# Nanobody mutations against a bacterial Tlp homolog

The target was a bacterial protein, the Tlp homolog.

Target sequence: MKHNPDDRRDNAERIQKNIGATLRKMEAADELMAKTHDEKKERELREKNERREEALRGMRREIKEEAEYSRRQGKDPSGRE

Starting nanobody (VHH), numbered sequentially like the target: QVQLVESGGGPVEAGGSLRLSCAASGRTSGIKSMAWFRQAPGKEREFLSVLILRVDIASIADSVKGRFTMSRDPAKITVYLQMNGLKPEDTAVYYCAASNSYSIGPNPPPSSFDDWGQGTQVTVSS

The predicted pose of the binder on its target:
Amino acid sequence: MKHNPDDRRDNAERIQKNIGATLRKMEAADELMAKTHDEKKERELREKNERREEALRGMRREIKEEAEYSRRQGKDPSGRE
Amino acid sequence: QVQLVESGGGPVEAGGSLRLSCAASGRTSGIKSMAWFRQAPGKEREFLSVLILRVDIASIADSVKGRFTMSRDPAKITVYLQMNGLKPEDTAVYYCAASNSYSIGPNPPPSSFDDWGQGTQVTVSS
């Protein structure tokens, strides 16, 4: 629940894990869209991926903030930009 | 059906900088990610960076983090690798690669990429 100062590295790792999971869900949805014959289903999948895009942009902002905080503290930033 | 053309390589002194470009042409609508690799003589291709085009999220290898930065042109399928603080051990052929997948991980093997450029030589003198 409460995070101490050492949780900044763990927080960056958590964000990176969530980025990866979201990308995998986008990939799965793209594959289903390519196979479906149902226009309503295709639209629903596309809308989900649009929301995932927005979530990814939020996570990108968070990972940049974590990297900036770590630089000020002398820690390595995450491997993400 | 996709052509990738790297440019911007050449000789550079240690400590110097280069900016590599990779332009994609042909049937580019299926490209979801683009990456930079390098290969030094006698070594396997080494992953450097990957960019997810749709959301502009990059991942960069720990070995070059802080020195290399990957980015893209917002208007076309062109990616860049900005290389600063170059060292003789950065001497290699640098390759651009493209994939039709988002889910390629933070350190993908070359087999994750469908299309490859011919490479551009970077030579860093001491």
């Amino acid at each position: 629940m409460k995070h101490n100062p050492d949780d900044r590295r763990d927080n960056a790792e958590r964000i990176q894990k969530n980025i990866g999971a979201t990308l995998r869900k986008m990939e799965a949805a793209d594959e289903l869209m390519a196979k479906t014959h149902d226009e309503k289903k295709e639209r629903e999948l596309r809308e989900k991926n649009e929301r995932r895009e927005e979530a990814l942009r939020g996570m990108r902002r968070e990972i940049k903030e974590e990297a900036e905080y770590s630089r000020r503290q002398g820690k390595d930033p995450s491997g993400r930009e | 059906q996709v052509q990738l053309v790297e440019s911007g390589g050449g000789p550079v002194e240690a400590g110097g900088s280069l900016r590599l470009s990779c332009a994609a042409s042909g049937r580019t609508s299926g490209i979801k990610s683009m990456a930079w690799f390098r290969q030094a003589p006698g070594k396997e291709r080494e992953f450097l960076s990957v960019l997810i085009l749709r959301v502009d999220i990059a991942s960069i290898a720990d070995s070059v983090k802080g020195r290399f930065t990957m980015s893209r042109d917002p208007a076309k399928i062109t990616v860049y690798l900005q290389m600063n603080g170059l060292k003789p051990e950065d001497t290699a052929v640098y390759y651009c690669a493209a994939s039709n997948s988002y889910s390629i991980g933070p350190n993908p093997p070359p087999s994750s990429f469908d299309d490859w450029g011919q490479g551009t030589q970077v030579t860093v003198s001491s």

All structures and binding effects here were predicted by a model, and none is an experimental finding.

## The three CDR loops at the target's helices

When the first candidate changed the nanobody's serine 101 to aspartate, predicted binding became much looser. Ser101, in CDR3, had only grazed the target's Glu27, and the mutant could not be placed reliably. A carboxylate beside that glutamate would probably be repelled. The starting design remained the parent, the best so far and the basis for the next candidate.

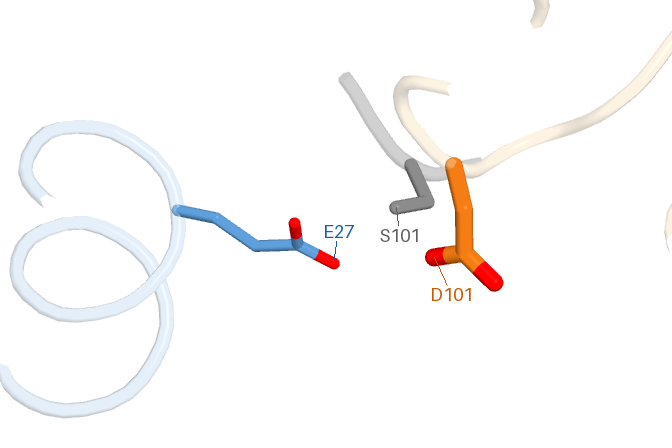
Serine 101 to aspartate near the target's Glu27, with the old side chain gray, the new one orange and target residues blue. In every panel, a dashed line is a polar contact in that particular model; the text goes by what most predictions agree on, which may be fewer bonds.

The isoleucine 57 to valine candidate looked like a worse binder than the parent in the prediction. Ile57, in CDR2, had rested against the target's Leu56 and Arg60. The mutant's pose was uncertain, but valine is a carbon shorter and may have covered that patch less well.

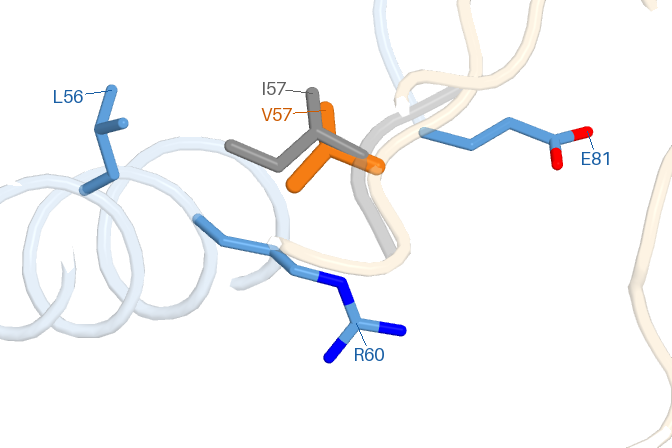
Isoleucine 57 to valine, laid onto the parent's pose, with the target's Leu56, Arg60 and Glu81.

What lysine 32 to leucine did to predicted binding was reduce it sharply. This CDR1 lysine had formed salt bridges with the target's Glu27 and Asp30. No dependable pose emerged for leucine, which has no charge to offer an acidic patch.

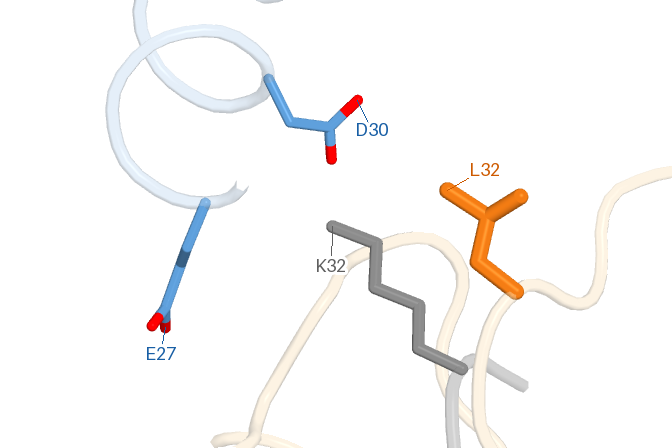
Lysine 32 to leucine beside the target's Glu27 and Asp30.

With arginine 54 to lysine in CDR2, predicted binding went up. Arginine had touched the target's Met26 and Glu53 and formed a salt bridge with the latter. Lysine gave up Met26 but kept both interactions with Glu53, while the nanobody's Ile57 gained contact with the target's Ile19. The slimmer cation may have let the loop settle better. This candidate became the parent.

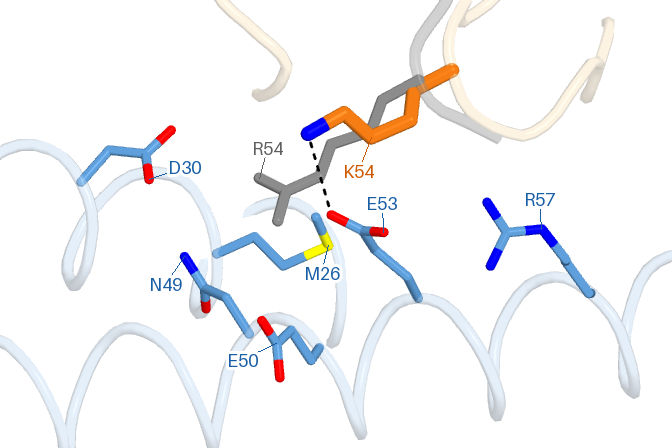
Arginine 54 to lysine among target residues including Met26, Glu53 and Arg57.

## CDR3 around the target's Glu27

Changing tyrosine 102 to tryptophan gave looser predicted binding. Tyrosine had lain against the target's Leu23 and Met26, with a backbone hydrogen bond to Glu27. Tryptophan kept these and added a hydrogen bond to Asp30, but the pose shifted. Accommodating the larger ring may have cost more than the new bond returned.

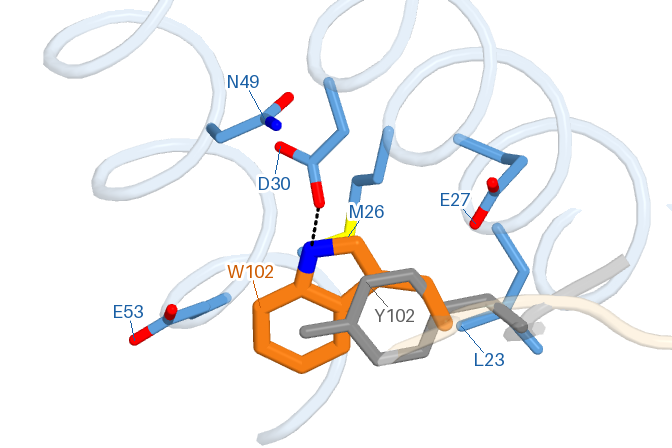
Tyrosine 102 to tryptophan with target residues including Leu23, Met26, Glu27 and Asp30.

The candidate combining serine 101 to histidine with serine 103 to arginine looked like a better binder in the model. In the parent, Ser101 hydrogen-bonded to the target's Glu27, and histidine kept that bond while also leaning against the glutamate. Ser103 had brushed the target's Leu23, Arg24 and Glu27, whereas arginine found no lasting partner. Histidine offered the more visible explanation, but neither mutation was tested alone. Both were carried into the new parent.

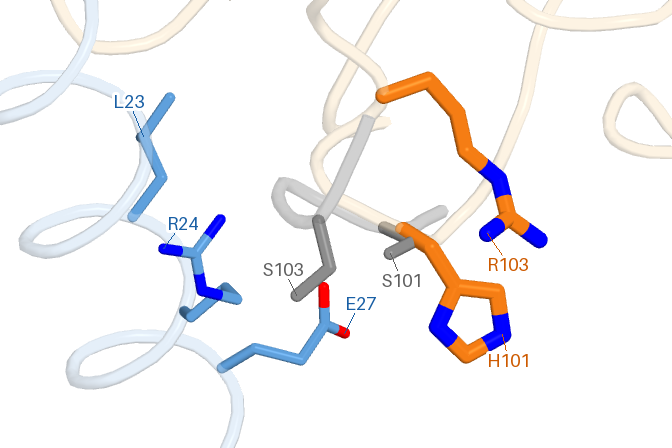
Serine 101 to histidine and serine 103 to arginine near the target's Leu23, Arg24 and Glu27.

## CDR2 and Tyr102, from the target's Leu23 to Arg60

The effect of valine 55 to isoleucine was to reduce predicted binding. Both versions of this CDR2 residue touched the target's Glu53 and Leu56, so the contacts did not explain the loss.

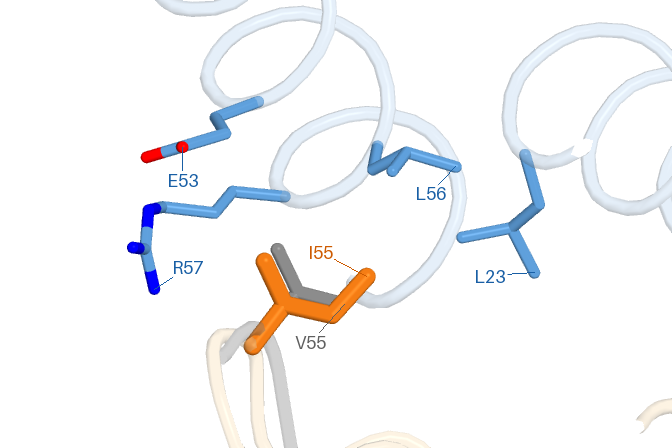
Valine 55 to isoleucine with the target's Leu23, Glu53, Leu56 and Arg57.

With lysine 54 to glutamine plus tyrosine 102 to valine, predicted binding went far down. Lys54 had supplied the salt bridge to the target's Glu53 and a backbone hydrogen bond to its Arg57, while Tyr102 had covered Leu23, Met26 and Glu27. The model could not settle on a pose. A charge and a large ring disappeared together, and either loss could have mattered.

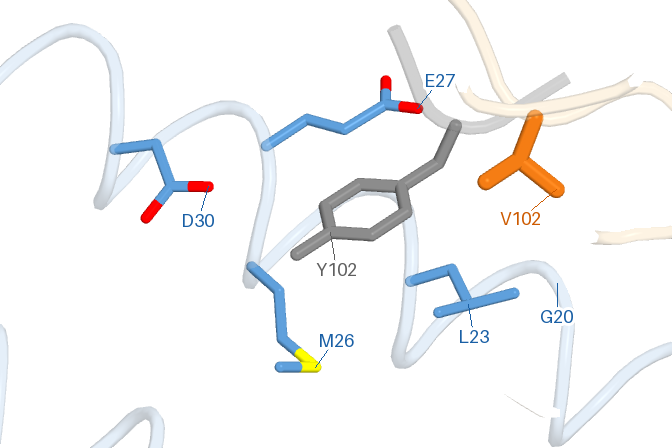
Tyrosine 102 to valine, from the double mutant, with target residues including Leu23, Met26 and Glu27.

Introducing isoleucine 52 to glutamine together with tyrosine 102 to phenylalanine led to much looser modelled binding. Gln52, in CDR2, still met the target's Leu23. Phe102 retained tyrosine's contacts, and the nanobody's Ile104 gained one with the target's Gly20. A polar amide against a leucine was a plausible problem, although the pair did not isolate it.

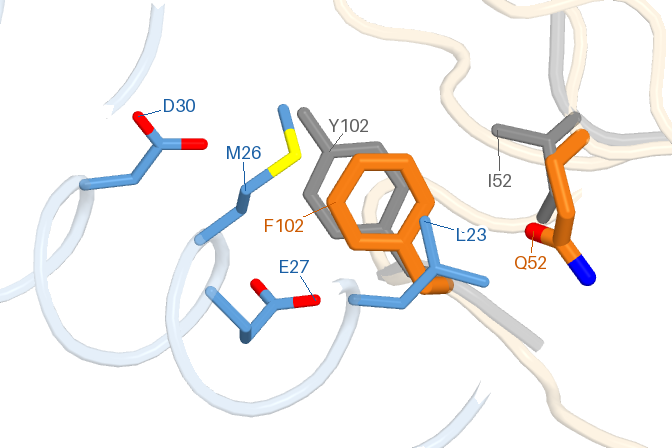
Isoleucine 52 to glutamine and tyrosine 102 to phenylalanine with the target's Leu23, Met26, Glu27 and Asp30.

The lysine 54 to asparagine candidate looked like a far worse binder than the parent in the prediction. Asparagine kept the backbone bond to the target's Arg57, but offered Glu53 a hydrogen bond in place of a salt bridge. The nanobody's Val55 gained contact with the target's Arg57, while its Lys32 lost the bridge to Glu27. A short, neutral side chain seemed a poor substitute for a long cation.

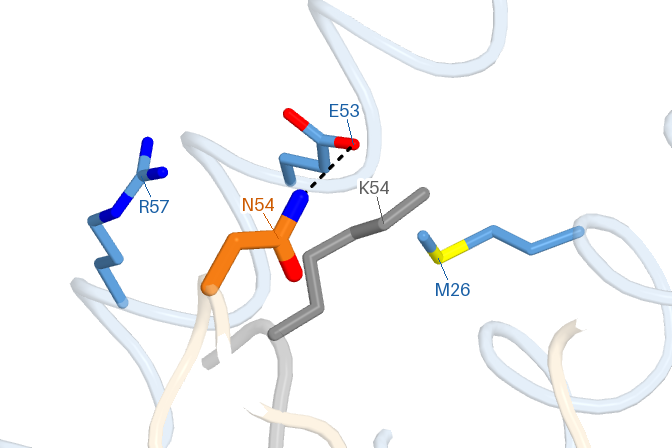
Lysine 54 to asparagine with the target's Met26, Glu53 and Arg57.

What isoleucine 57 to threonine did to computed binding was cut it severely. In this parent, Ile57 touched the target's Ile19, Leu56 and Arg60. Threonine yielded no trustworthy pose. It is shorter, as valine was, and also brings a hydroxyl that probably suited this largely greasy patch poorly.

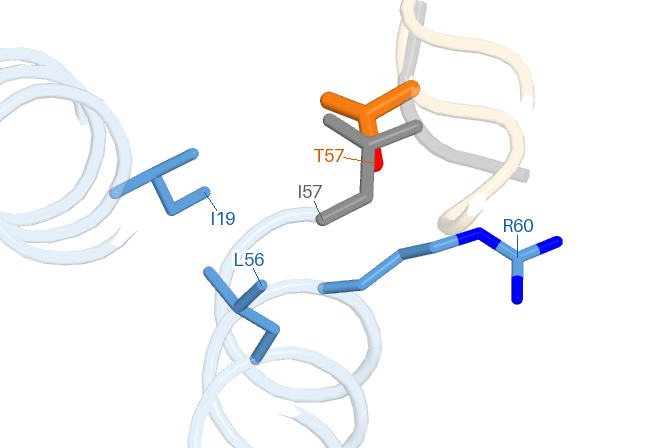
Isoleucine 57 to threonine with the target's Ile19, Leu56 and Arg60.

With lysine 54 to methionine, predicted binding fell steeply, and the placement became unreliable. Methionine has roughly lysine's reach but cannot form its salt bridge with the target's Glu53. Taken with the asparagine result, this suggested that the position needed a positive charge.

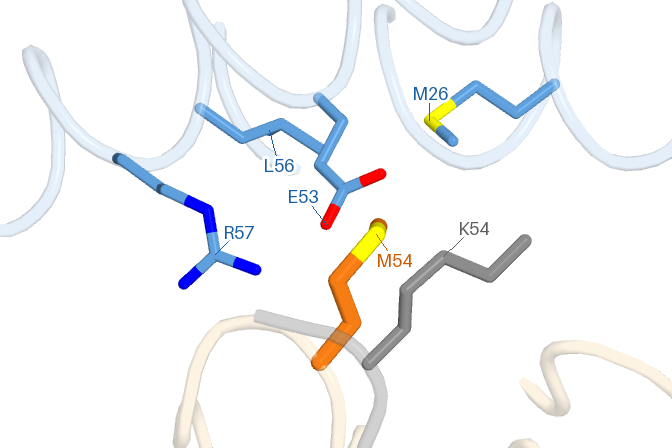
Lysine 54 to methionine with the target's Met26, Glu53, Leu56 and Arg57.

When isoleucine 52 to leucine was introduced, predicted binding became much looser. Leucine still touched the target's Leu23, but the nanobody's Lys32 lost its salt bridge to Glu27. The two side chains are isomers, so the position may have depended on isoleucine's particular branching, which the earlier glutamine also lacked.

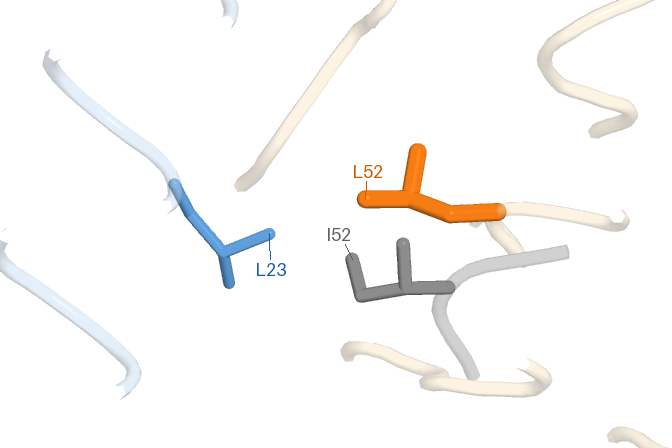
Isoleucine 52 to leucine beside the target's Leu23.

## Position 104 and the target's Gln16 and Ile19

The isoleucine 104 to tyrosine candidate looked like a better binder than the parent in the model. This CDR3 isoleucine had touched the target's Leu23. Tyrosine kept that contact, extended to Ile19 and hydrogen-bonded to Gln16. A ring with a polar tip seemed well matched to a hydrophobic stretch ending in an amide. Meanwhile, the nanobody's Val55 traded the target's Glu53 for its Arg57. This candidate became the parent.

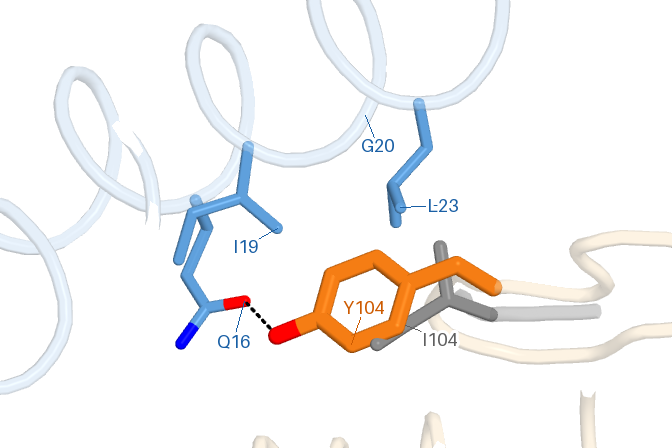
Isoleucine 104 to tyrosine with the target's Gln16, Ile19, Gly20 and Leu23.

Together, lysine 54 to asparagine and tyrosine 104 to threonine greatly reduced predicted binding. Asn54 hydrogen-bonded to the target's Glu53 and Arg57 but made no salt bridge, and Thr104 kept Leu23 while losing Gln16 and Ile19. The nanobody's Val55 regained the target's Glu53, and Lys32 again lost Glu27. Asparagine had already been very costly alone, so threonine's share was unclear.

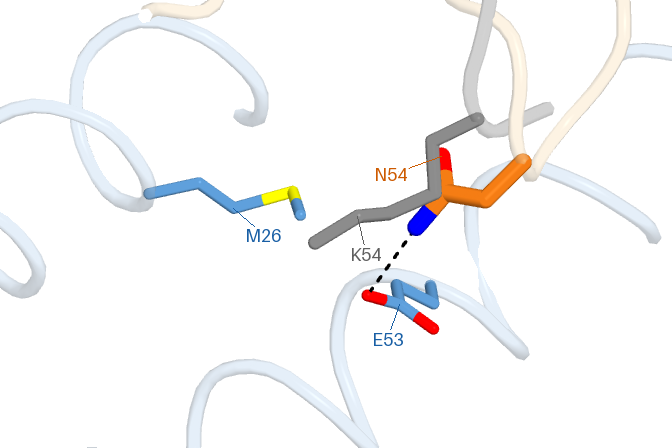
Lysine 54 to asparagine, from the double mutant, with the target's Met26 and Glu53.

## Position 102 over the target's Leu23 and Met26

With tyrosine 102 to serine, predicted binding dropped a long way. Tyrosine had spanned the target's Leu23, Met26 and Glu27, and the serine mutant had no well-defined pose. Keeping a hydroxyl evidently could not make up for losing the ring's nonpolar surface.

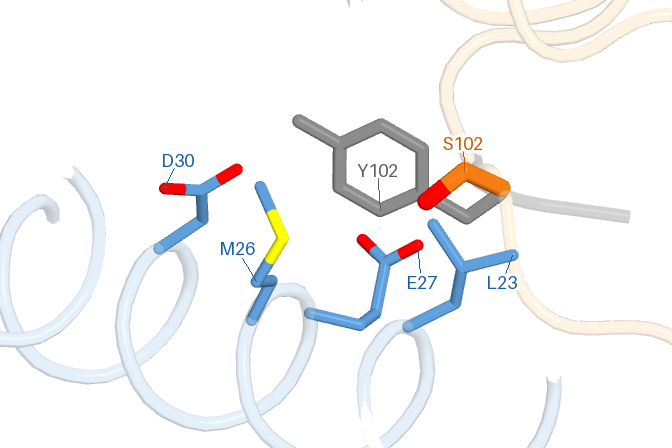
Tyrosine 102 to serine, laid onto the parent's pose, with the target's Leu23, Met26, Glu27 and Asp30.

Introducing tyrosine 102 to histidine gave far looser predicted binding. Histidine kept the target's Met26 but left Leu23 and Glu27 for Asp30, which it touched and hydrogen-bonded. On the nanobody, Lys32 lost its bridges to the target's Glu27 and Asp30, and His101 lost its hydrogen bond to Glu27.

New contacts did appear: Arg103 bridged to the target's Glu27, His101 touched Asp30 and Val55 touched Glu53. The smaller, more polar ring seemed to have drawn CDR3 into a poorer arrangement. As with tryptophan, a bond to Asp30 came without any overall benefit.

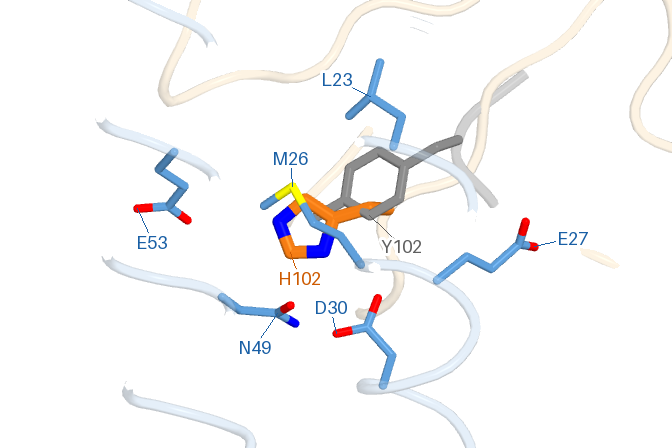
Tyrosine 102 to histidine with target residues including Leu23, Met26, Glu27 and Asp30.

The candidate with isoleucine 57 to leucine and tyrosine 102 to leucine looked like a worse binder in the prediction. Leu57 held on to the target's Ile19 and Arg60 but lost Leu56, and the nanobody's Val55 picked up Glu53. Leu102 preserved tyrosine's contacts, including the backbone bond to Glu27. Either the gap at the target's Leu56 or the missing ring could have been responsible.

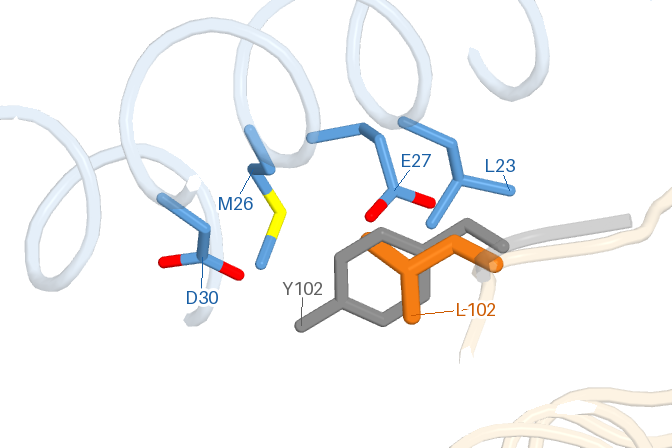
Tyrosine 102 to leucine, from the double mutant, with the target's Leu23, Met26, Glu27 and Asp30.

What asparagine 100 to tyrosine plus tyrosine 102 to phenylalanine did to predicted binding was essentially nothing. Asn100, in CDR3, had scarcely reached the target's Glu27, and Tyr100 made no persistent contact. Phe102 reproduced tyrosine's interactions with Leu23, Met26 and Glu27. Unless the mutations offset each other, the hydroxyl at 102 was dispensable, which would also point to Gln52 in the earlier phenylalanine pair. The parent was retained.

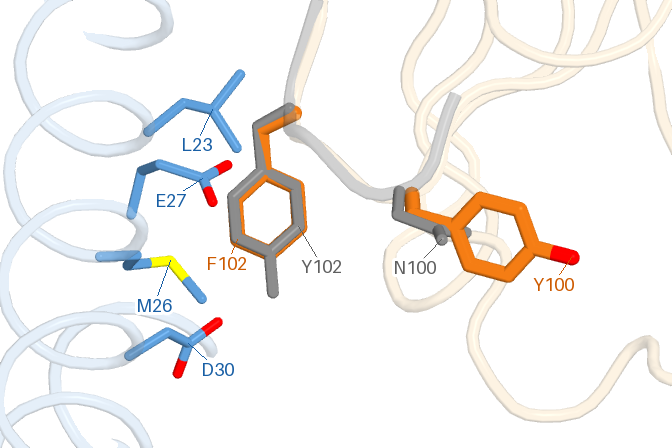
Asparagine 100 to tyrosine and tyrosine 102 to phenylalanine with the target's Leu23, Met26, Glu27 and Asp30.

## What this target wants from a binder

The best design carried arginine 54 to lysine, serine 101 to histidine, serine 103 to arginine and isoleucine 104 to tyrosine. It was predicted to bind far better than the starting nanobody, and its interface was modelled with confidence.

Final sequence: QVQLVESGGGPVEAGGSLRLSCAASGRTSGIKSMAWFRQAPGKEREFLSVLILKVDIASIADSVKGRFTMSRDPAKITVYLQMNGLKPEDTAVYYCAASNHYRYGPNPPPSSFDDWGQGTQVTVSS

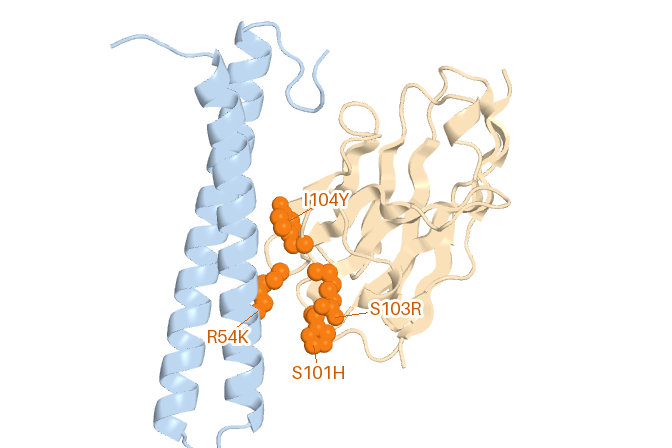
The final complex, with the target pale blue, the nanobody pale orange and the side chains that differ from the start as orange spheres.

The predictions favored complementary charges on the target's helices. The nanobody's Lys32 paired with the target's Glu27 and Asp30, and Lys54 paired with Glu53, where lysine did better than arginine. His101 hydrogen-bonded to the target's Glu27, though its benefit was never separated from that of Arg103. The nanobody's Asp56 formed a salt bridge and a backbone bond with the target's Arg60, but was never varied.

On the hydrophobic surface, the predictions favored specific shapes: Ile52 against the target's Leu23, Val55 against its Leu56 and Arg57, and Ile57 across its Ile19, Leu56 and Arg60. Position 102 suited tyrosine, or probably phenylalanine, over the target's Leu23 and Met26, with its backbone bonded to Glu27. Position 104 suited a tyrosine reaching the target's Ile19 and Gln16.

The predictions argued against neutral residues at nanobody positions 32 and 54, an acid at 101, shorter or polar side chains at 57, and small, strongly polar or oversized replacements at 102. Even conservative swaps at 52 and 55 weakened modelled binding, so at those positions the predictions favored keeping the exact side chain.